# Mutating a minibinder against a Bacilli ethanolamine utilization protein

The binder covered a surface formed by the target's N-terminal helix and a neighboring patch of strands, loops and helices. That target was an ethanolamine utilization protein from Bacilli, and the binder had 70 residues and two helices.

Target: MNVQQLQQLIQEIVTTFVQPKKRLLIVHPHTTISLKQMETLSSYCTVEEWQEGTDATNIPQMFYDAIVFLEVDQVFIIASAQGLPNSPATLFLADLLLRGEPAVLVPQQKMAEVMTAKQPNAYSSMLQKHMESLKTFGCDLQLFSQLIPSIKATRQDLSFADQQTVYITEEMIRTFQGQQLVIPATTRLTPLALDVLQEKGITIQRK

Starting binder: MSLYRRRRIERLKEAQRYFKLFSVIIKEQKKEAEKSGDPKDLELNRKMEESLELLRKFIEREKKELEEEQ

Modelled complex:
Amino acid sequence: MNVQQLQQLIQEIVTTFVQPKKRLLIVHPHTTISLKQMETLSSYCTVEEWQEGTDATNIPQMFYDAIVFLEVDQVFIIASAQGLPNSPATLFLADLLLRGEPAVLVPQQKMAEVMTAKQPNAYSSMLQKHMESLKTFGCDLQLFSQLIPSIKATRQDLSFADQQTVYITEEMIRTFQGQQLVIPATTRLTPLALDVLQEKGITIQRK
Amino acid sequence: MSLYRRRRIERLKEAQRYFKLFSVIIKEQKKEAEKSGDPKDLELNRKMEESLELLRKFIEREKKELEEEQ
């Protein structure tokens, strides 16, 4: 790596931390409600959709401030709390939790009402216990209305004099555990990182 | 504790690791640039130092903000 490539790399990596807007990876069911929630979140932060079937080992964690599951339903909550994933989204959450990575879960209205119930019956108490299990696993269960204030936390605007393309280095690839690297379309790889990808048989998927 | 606090702590630790790494790299490159006297290398080193300062400010801000949240 020459000095100019090194300077660009340092600048690109620093940019991933000092971005003026928070960056979210969103998992959602593509319902009318979840699409509207996506539009709302886009007003406050950079949102990117999780590509169905991508596991946690294929996602560079440094690119996102949070991974958010919108409109989680009763089946999602129970399956995940019991460690019995039964869908691409529950498998993705399970991968995150196995890696010790946090996740935000935003329940759909019916489950949000169960979550906040002050006098639950025996059935809703059982559902609340599953929600508590998810919290102990590292999930953060929030109402959508609670999520917005958390995102709006203002950072002082930090900028570079020259904007540069984000690069992924060989060192990042050597620590990467997945078989497929899923990256933003604007991300580039250094020649040495490309060599290590080929050496390890890792494929690239651009969003 | 909010999810954003937990993820922010994780990212703060990553930023601190890069800060340590880049501090060493930039110090070595500064020595080489000063030895050569090449204006191009000196300017590149200055840009690297700017990037390191931005990262330091981010780390300081995140520490302060995380201290003030629940």

Every structure and outcome here was computed, with nothing measured in a lab.

## S2N + E14W

Binder Ser2 grazed target Asp140, and Glu14, in helix 1, lay against target Phe17. Predicted binding stayed about level, so the starting design was kept. Asn2 made no steady contact, while Trp14 touched target Phe17 and Met62 in a shifted pose, without evident benefit.

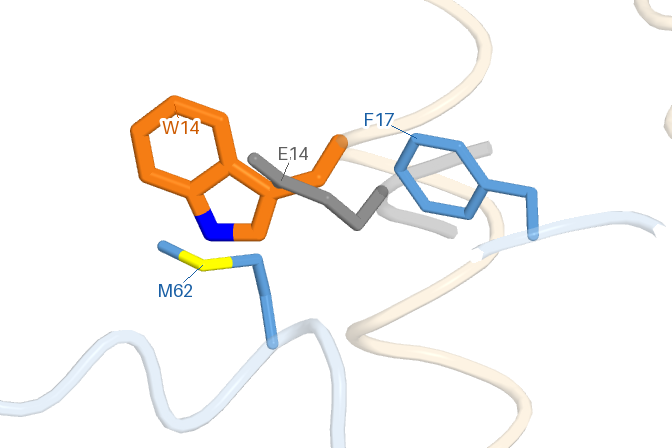
E14W beside target Phe17 and Met62, with the old side chain gray, the new orange and target residues blue. Only one of the repeated predictions is pictured each time, with dashes for its possible hydrogen bonds; a bond that most other predictions lack is treated as absent in the text.

## Y4W + E14G + K63E

In helix 1, Tyr4 touched target Ser150 and Ile151, and Glu14 target Phe17; Lys63 in helix 2 had no steady partner. The variant was predicted to strengthen binding greatly and became the best design so far.

The pose shifted, and Trp4 additionally reached target Leu24, Asp65, Ala66 and Leu147, while binder Gly14 and Glu63 touched little or nothing. The larger ring may have filled a mostly nonpolar pocket, though no mutation was tested alone.

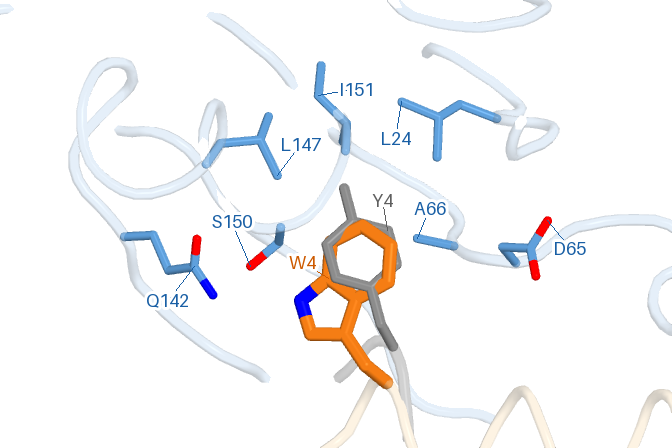
Y4W among target Leu24, Asp65, Ala66, Leu147, Ser150 and Ile151.

## E10I + K64R

Binder Glu10 sat near the like-charged target Glu101, and binder Lys64 had no steady contact. The modelled binder stuck more tightly, and both mutations were carried forward. Ile10 packed against target Met62 and Pro102, while Arg64 stayed free. Trading repulsion for nonpolar contact probably helped.

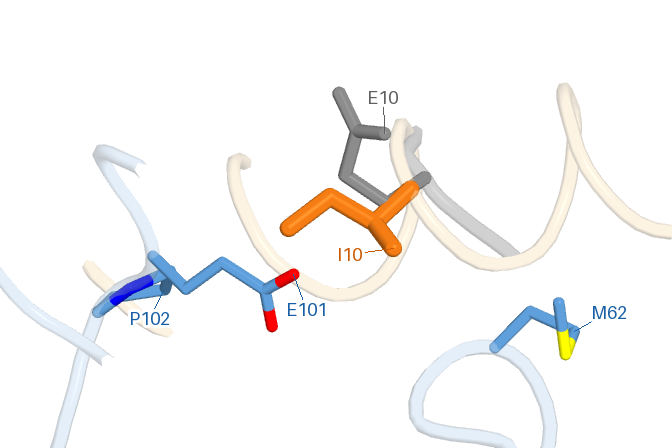
E10I near target Met62, Glu101 and Pro102.

## D41Q + L55R

In helix 2, Asp41 brushed target Val3, and Leu55 rested on target Val14 and Phe17. The computed call was strongly unfavorable. The binder could not be placed reliably, but burying arginine's charge against hydrophobic residues was a plausible cause.

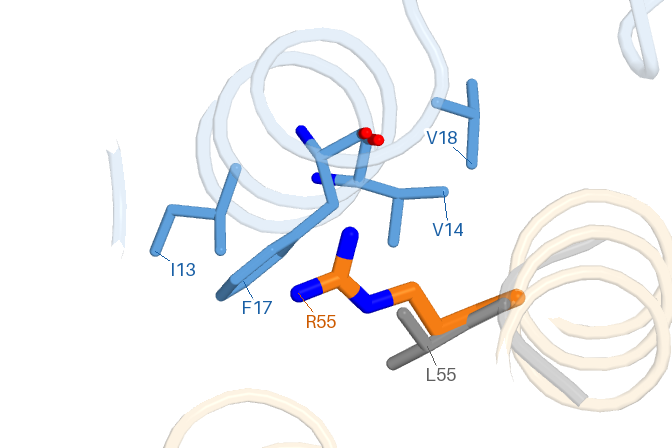
L55R laid onto the earlier pose, near target Val14 and Phe17.

## W4H + M48T

Trp4 occupied its pocket and hydrogen-bonded to target Ser150; Met48 in helix 2 covered target Val3, Leu6, Gln7 and Ile10. This variant was expected to bind worse. His4 held no steady contact, and Thr48 lost target Val3 and Leu6 while bonding to Gln11. Either loss of packing could have been responsible.

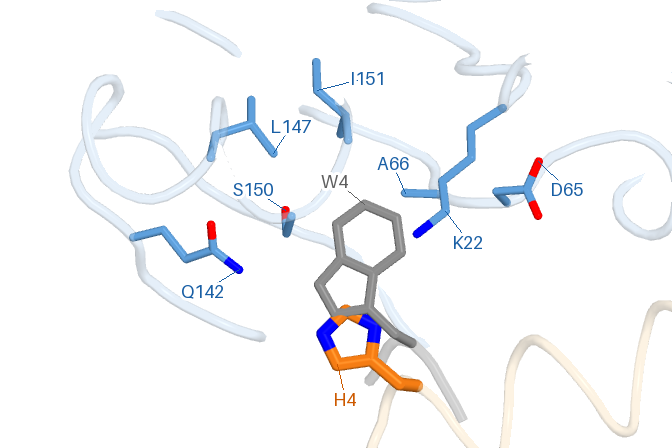
W4H near target Ala66, Leu147, Ser150 and Ile151.

## I25R + K47H

Binder Ile25 and Lys47 touched target Leu6 and Gln7, respectively. Predicted binding hardly moved, and the pair was not kept. Arg25 and His47 retained those partners, suggesting tolerant positions.

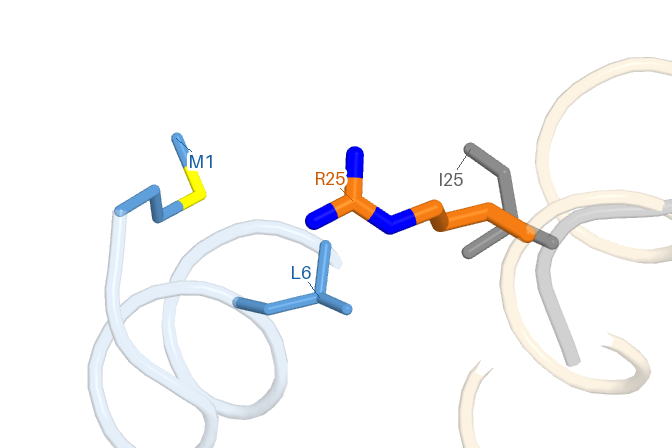
I25R beside target Met1 and Leu6.

## R11M + M48S

Binder Arg11 formed a salt bridge with target Asp65 and hydrogen bonds to the target backbone at Thr16, Phe17 and Met62. Met48 lay along the target's N-terminal helix. The pair was predicted to weaken binding. Met11 kept some packing but none of those polar links, and little Ser48 only skimmed the helix, so both may have contributed.

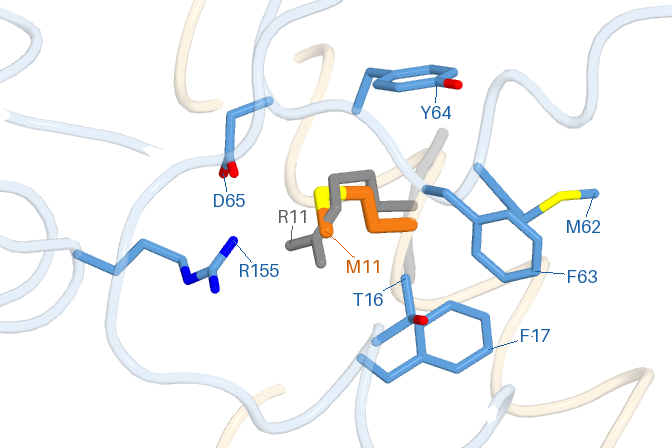
R11M among target Thr16, Phe17, Met62 and Asp65.

## R7V + I25L

Binder Arg7 bonded to the target backbone at Gln61 and Pro102 and paired with target Glu101; Ile25 touched target Leu6. The modelled binder stuck about as before, and neither mutation was retained. Val7 touched only target Asp65, and Leu25 grazed target Leu6. Arg7's many contacts apparently mattered less than they seemed to.

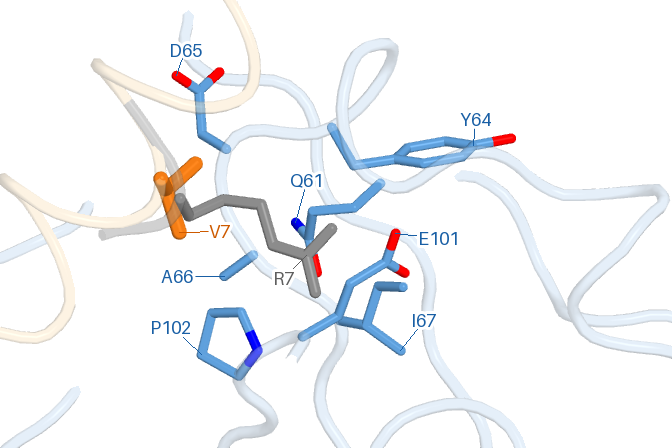
R7V near target Gln61, Asp65, Glu101 and Pro102.

## L3M + R11I + K47Q

Binder Leu3 touched target Pro102 and Asp140, Arg11 held its polar network, and Lys47 met target Gln7. The prediction was unfavorable. Met3 packed against target Ala66, Pro102 and Val104, and Gln47 hydrogen-bonded to target Gln7. These gains probably could not offset the bonds lost with nonpolar Ile11.

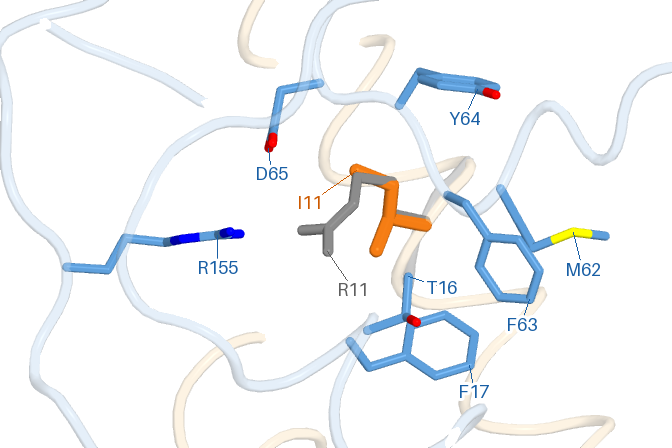
R11I among target Phe17, Met62 and Asp65.

## R11Q + K40S + K57T

Binder Arg11 and Lys57 formed salt bridges with target Asp65 and Asp162, respectively, while Lys40 brushed target Gln4. The variant was expected to bind far worse. Gln11 kept a backbone bond to target Met62, but Ser40 and Thr57 had no steady partners. Removing positive charges that faced acidic residues was a likely cost.

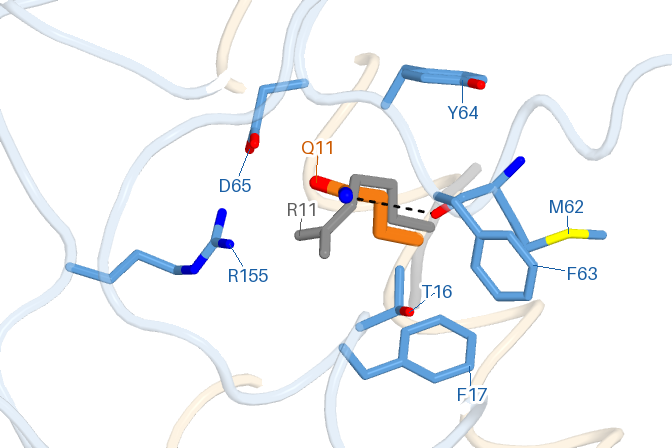
R11Q near target Met62, Tyr64 and Asp65.

## R7K + L54Y

Arg7 paired with target Glu101, and Leu54 in helix 2 nestled among target Val14, Val18, Leu158 and Ser159. Predicted binding went down. Lys7 lost the salt bridge, and Tyr54 kept only target Leu158. Since valine had been tolerated at position 7, a poorly fitting tyrosine seemed the likelier cause.

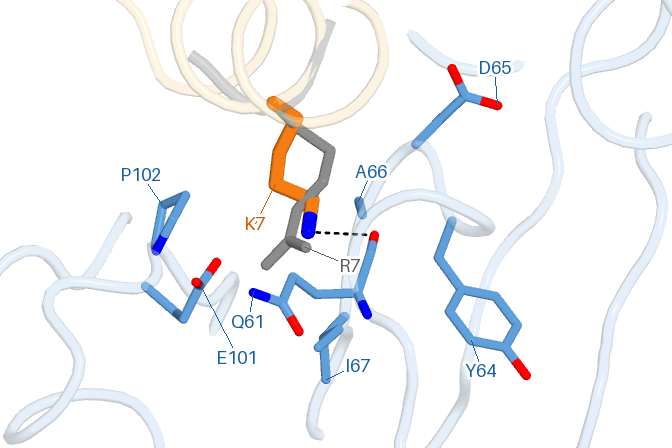
R7K near target Gln61, Asp65, Glu101 and Pro102.

## I10L + R11M + G14P

Binder Ile10 lay against target Met62 and Pro102, Arg11 paired with target Asp65, and Gly14 skimmed target Phe17 and Met62. The mutations were predicted to weaken binding sharply. Leu10 lost its predecessor's packing, and Met11 lacked the polar bonds. Pro14 touched target Phe17 but, having no backbone NH, may have distorted helix 1.

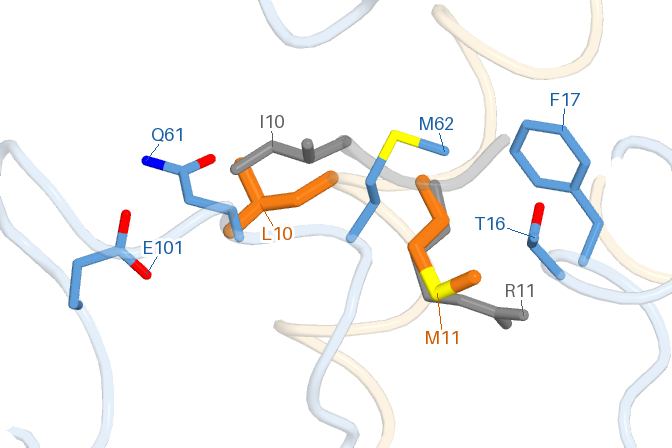
R11M and I10L near target Phe17, Gln61 and Met62, with the old binder laid onto the new pose.

## R7M + S51D + F58W

Arg7 bridged to target Glu101; in helix 2, Ser51 touched target Val14, and Phe58 target Phe17, Val18 and Leu158. The modelled binder stuck less tightly. Met7 packed without polar bonds, and Asp51 added target Gln11. Trp58 bonded to the backbone of target Phe17, but both it and Leu54 lost target Leu158, perhaps loosening the hold on that loop.

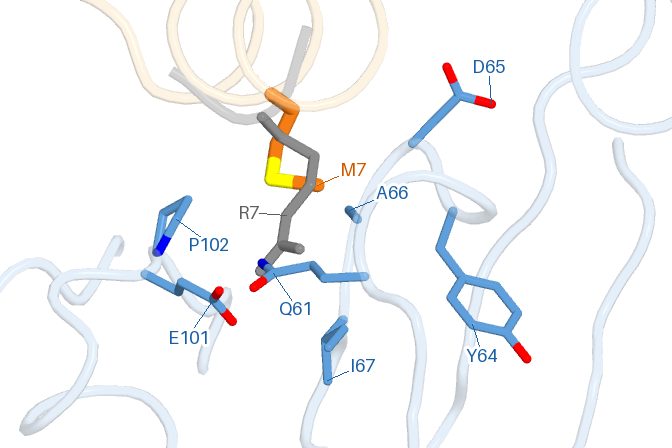
R7M near target Gln61, Asp65 and Pro102.

## L3A + R7M + S51D

Binder Leu3 touched target Pro102 and Asp140, Arg7 paired with target Glu101, and Ser51 met target Val14. The computed call was favorable, making this the best design so far.

Ala3 made a backbone hydrogen bond with target Asp140, and binder Arg6 gained one to target Gly138. Met7 lay against target Gln61, Tyr64, Asp65 and Pro102, and Asp51 against target Gln11 and Val14. The preceding variant shared R7M + S51D, so the difference lay in adding L3A, keeping Phe58, or both. A small residue may have let helix 1 settle closer.

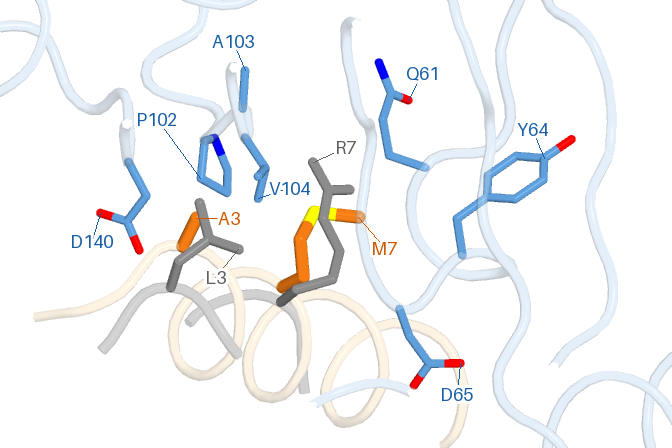
R7M and L3A near target Tyr64, Asp65, Pro102 and Asp140.

## A3R + I10E + V24P

Binder Ala3 bonded to target Asp140, Ile10 covered target Met62 and Pro102, and binder Val24 had no steady contact. Binding was expected to be far worse. Arg3 and Glu10 only grazed the target, and Pro24 stayed off it. Lost packing, a restored negative charge and a proline within helix 1 were all plausible causes.

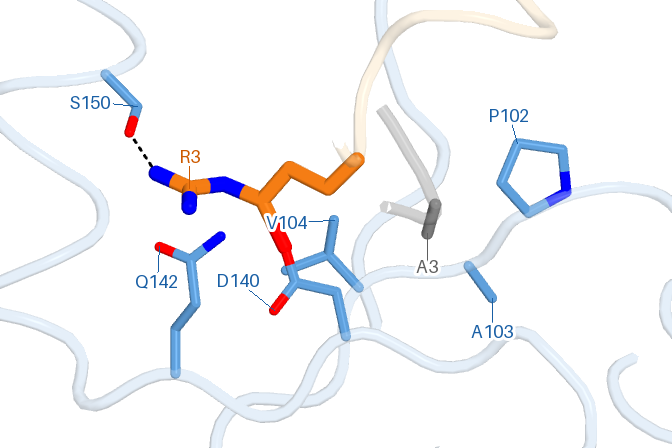
A3R near target Pro102, Val104 and Asp140.

## A3Q + M7V + I26Y

Binder Ala3 met target Asp140, Met7 spanned target Gln61, Tyr64, Asp65 and Pro102, and Ile26 touched target Ile10. Predicted binding fell steeply. Gln3 bonded to target Gly138 in place of binder Arg6, Val7 covered less surface, and Tyr26 had no steady contact. Trp4 also lost target Leu24 and Ile151. Valine's earlier tolerance suggested that positions 3 and 26 mattered more.

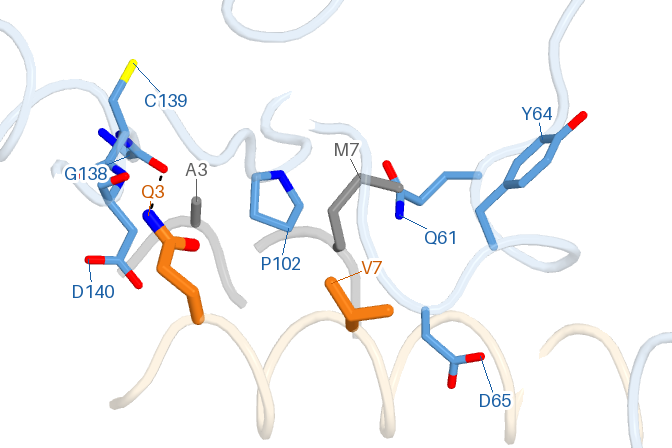
M7V and A3Q near target Asp65, Pro102, Gly138 and Asp140.

## What the predictions favored

The overall best design carried L3A + Y4W + R7M + E10I + E14G + S51D + K63E + K64R. Its interface was confidently modelled, and it was predicted to bind far better than the start.

Final binder: MSAWRRMRIIRLKGAQRYFKLFSVIIKEQKKEAEKSGDPKDLELNRKMEEDLELLRKFIEREERELEEEQ

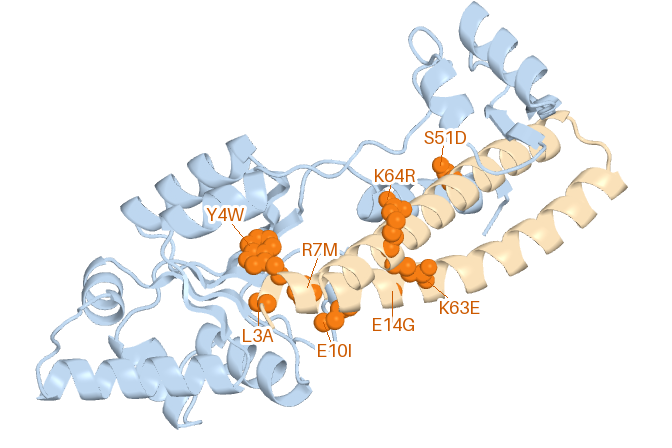
The final complex, with the target pale blue, the binder pale orange and the mutated side chains as orange spheres.

On binder helix 1, the predictions favored a small residue at position 3, tryptophan in the pocket at 4, and isoleucine rather than an acid at 10. They also favored arginine at 11, reaching target Asp65 and nearby backbone: every variant replacing it fared worse. Positions 7, 25 and 47 appeared more forgiving.

Along the target's N-terminal helix, they favored keeping the binder's hydrophobic Ile26, Met48, Leu55 and Phe58, with Leu54 against the adjacent loop. Because mutations always came in groups, these preferences remained inferences. The changes to avoid appeared to be charge at 55, small polar residues at 48, larger rings at 26, 54 or 58, and proline within helix 1.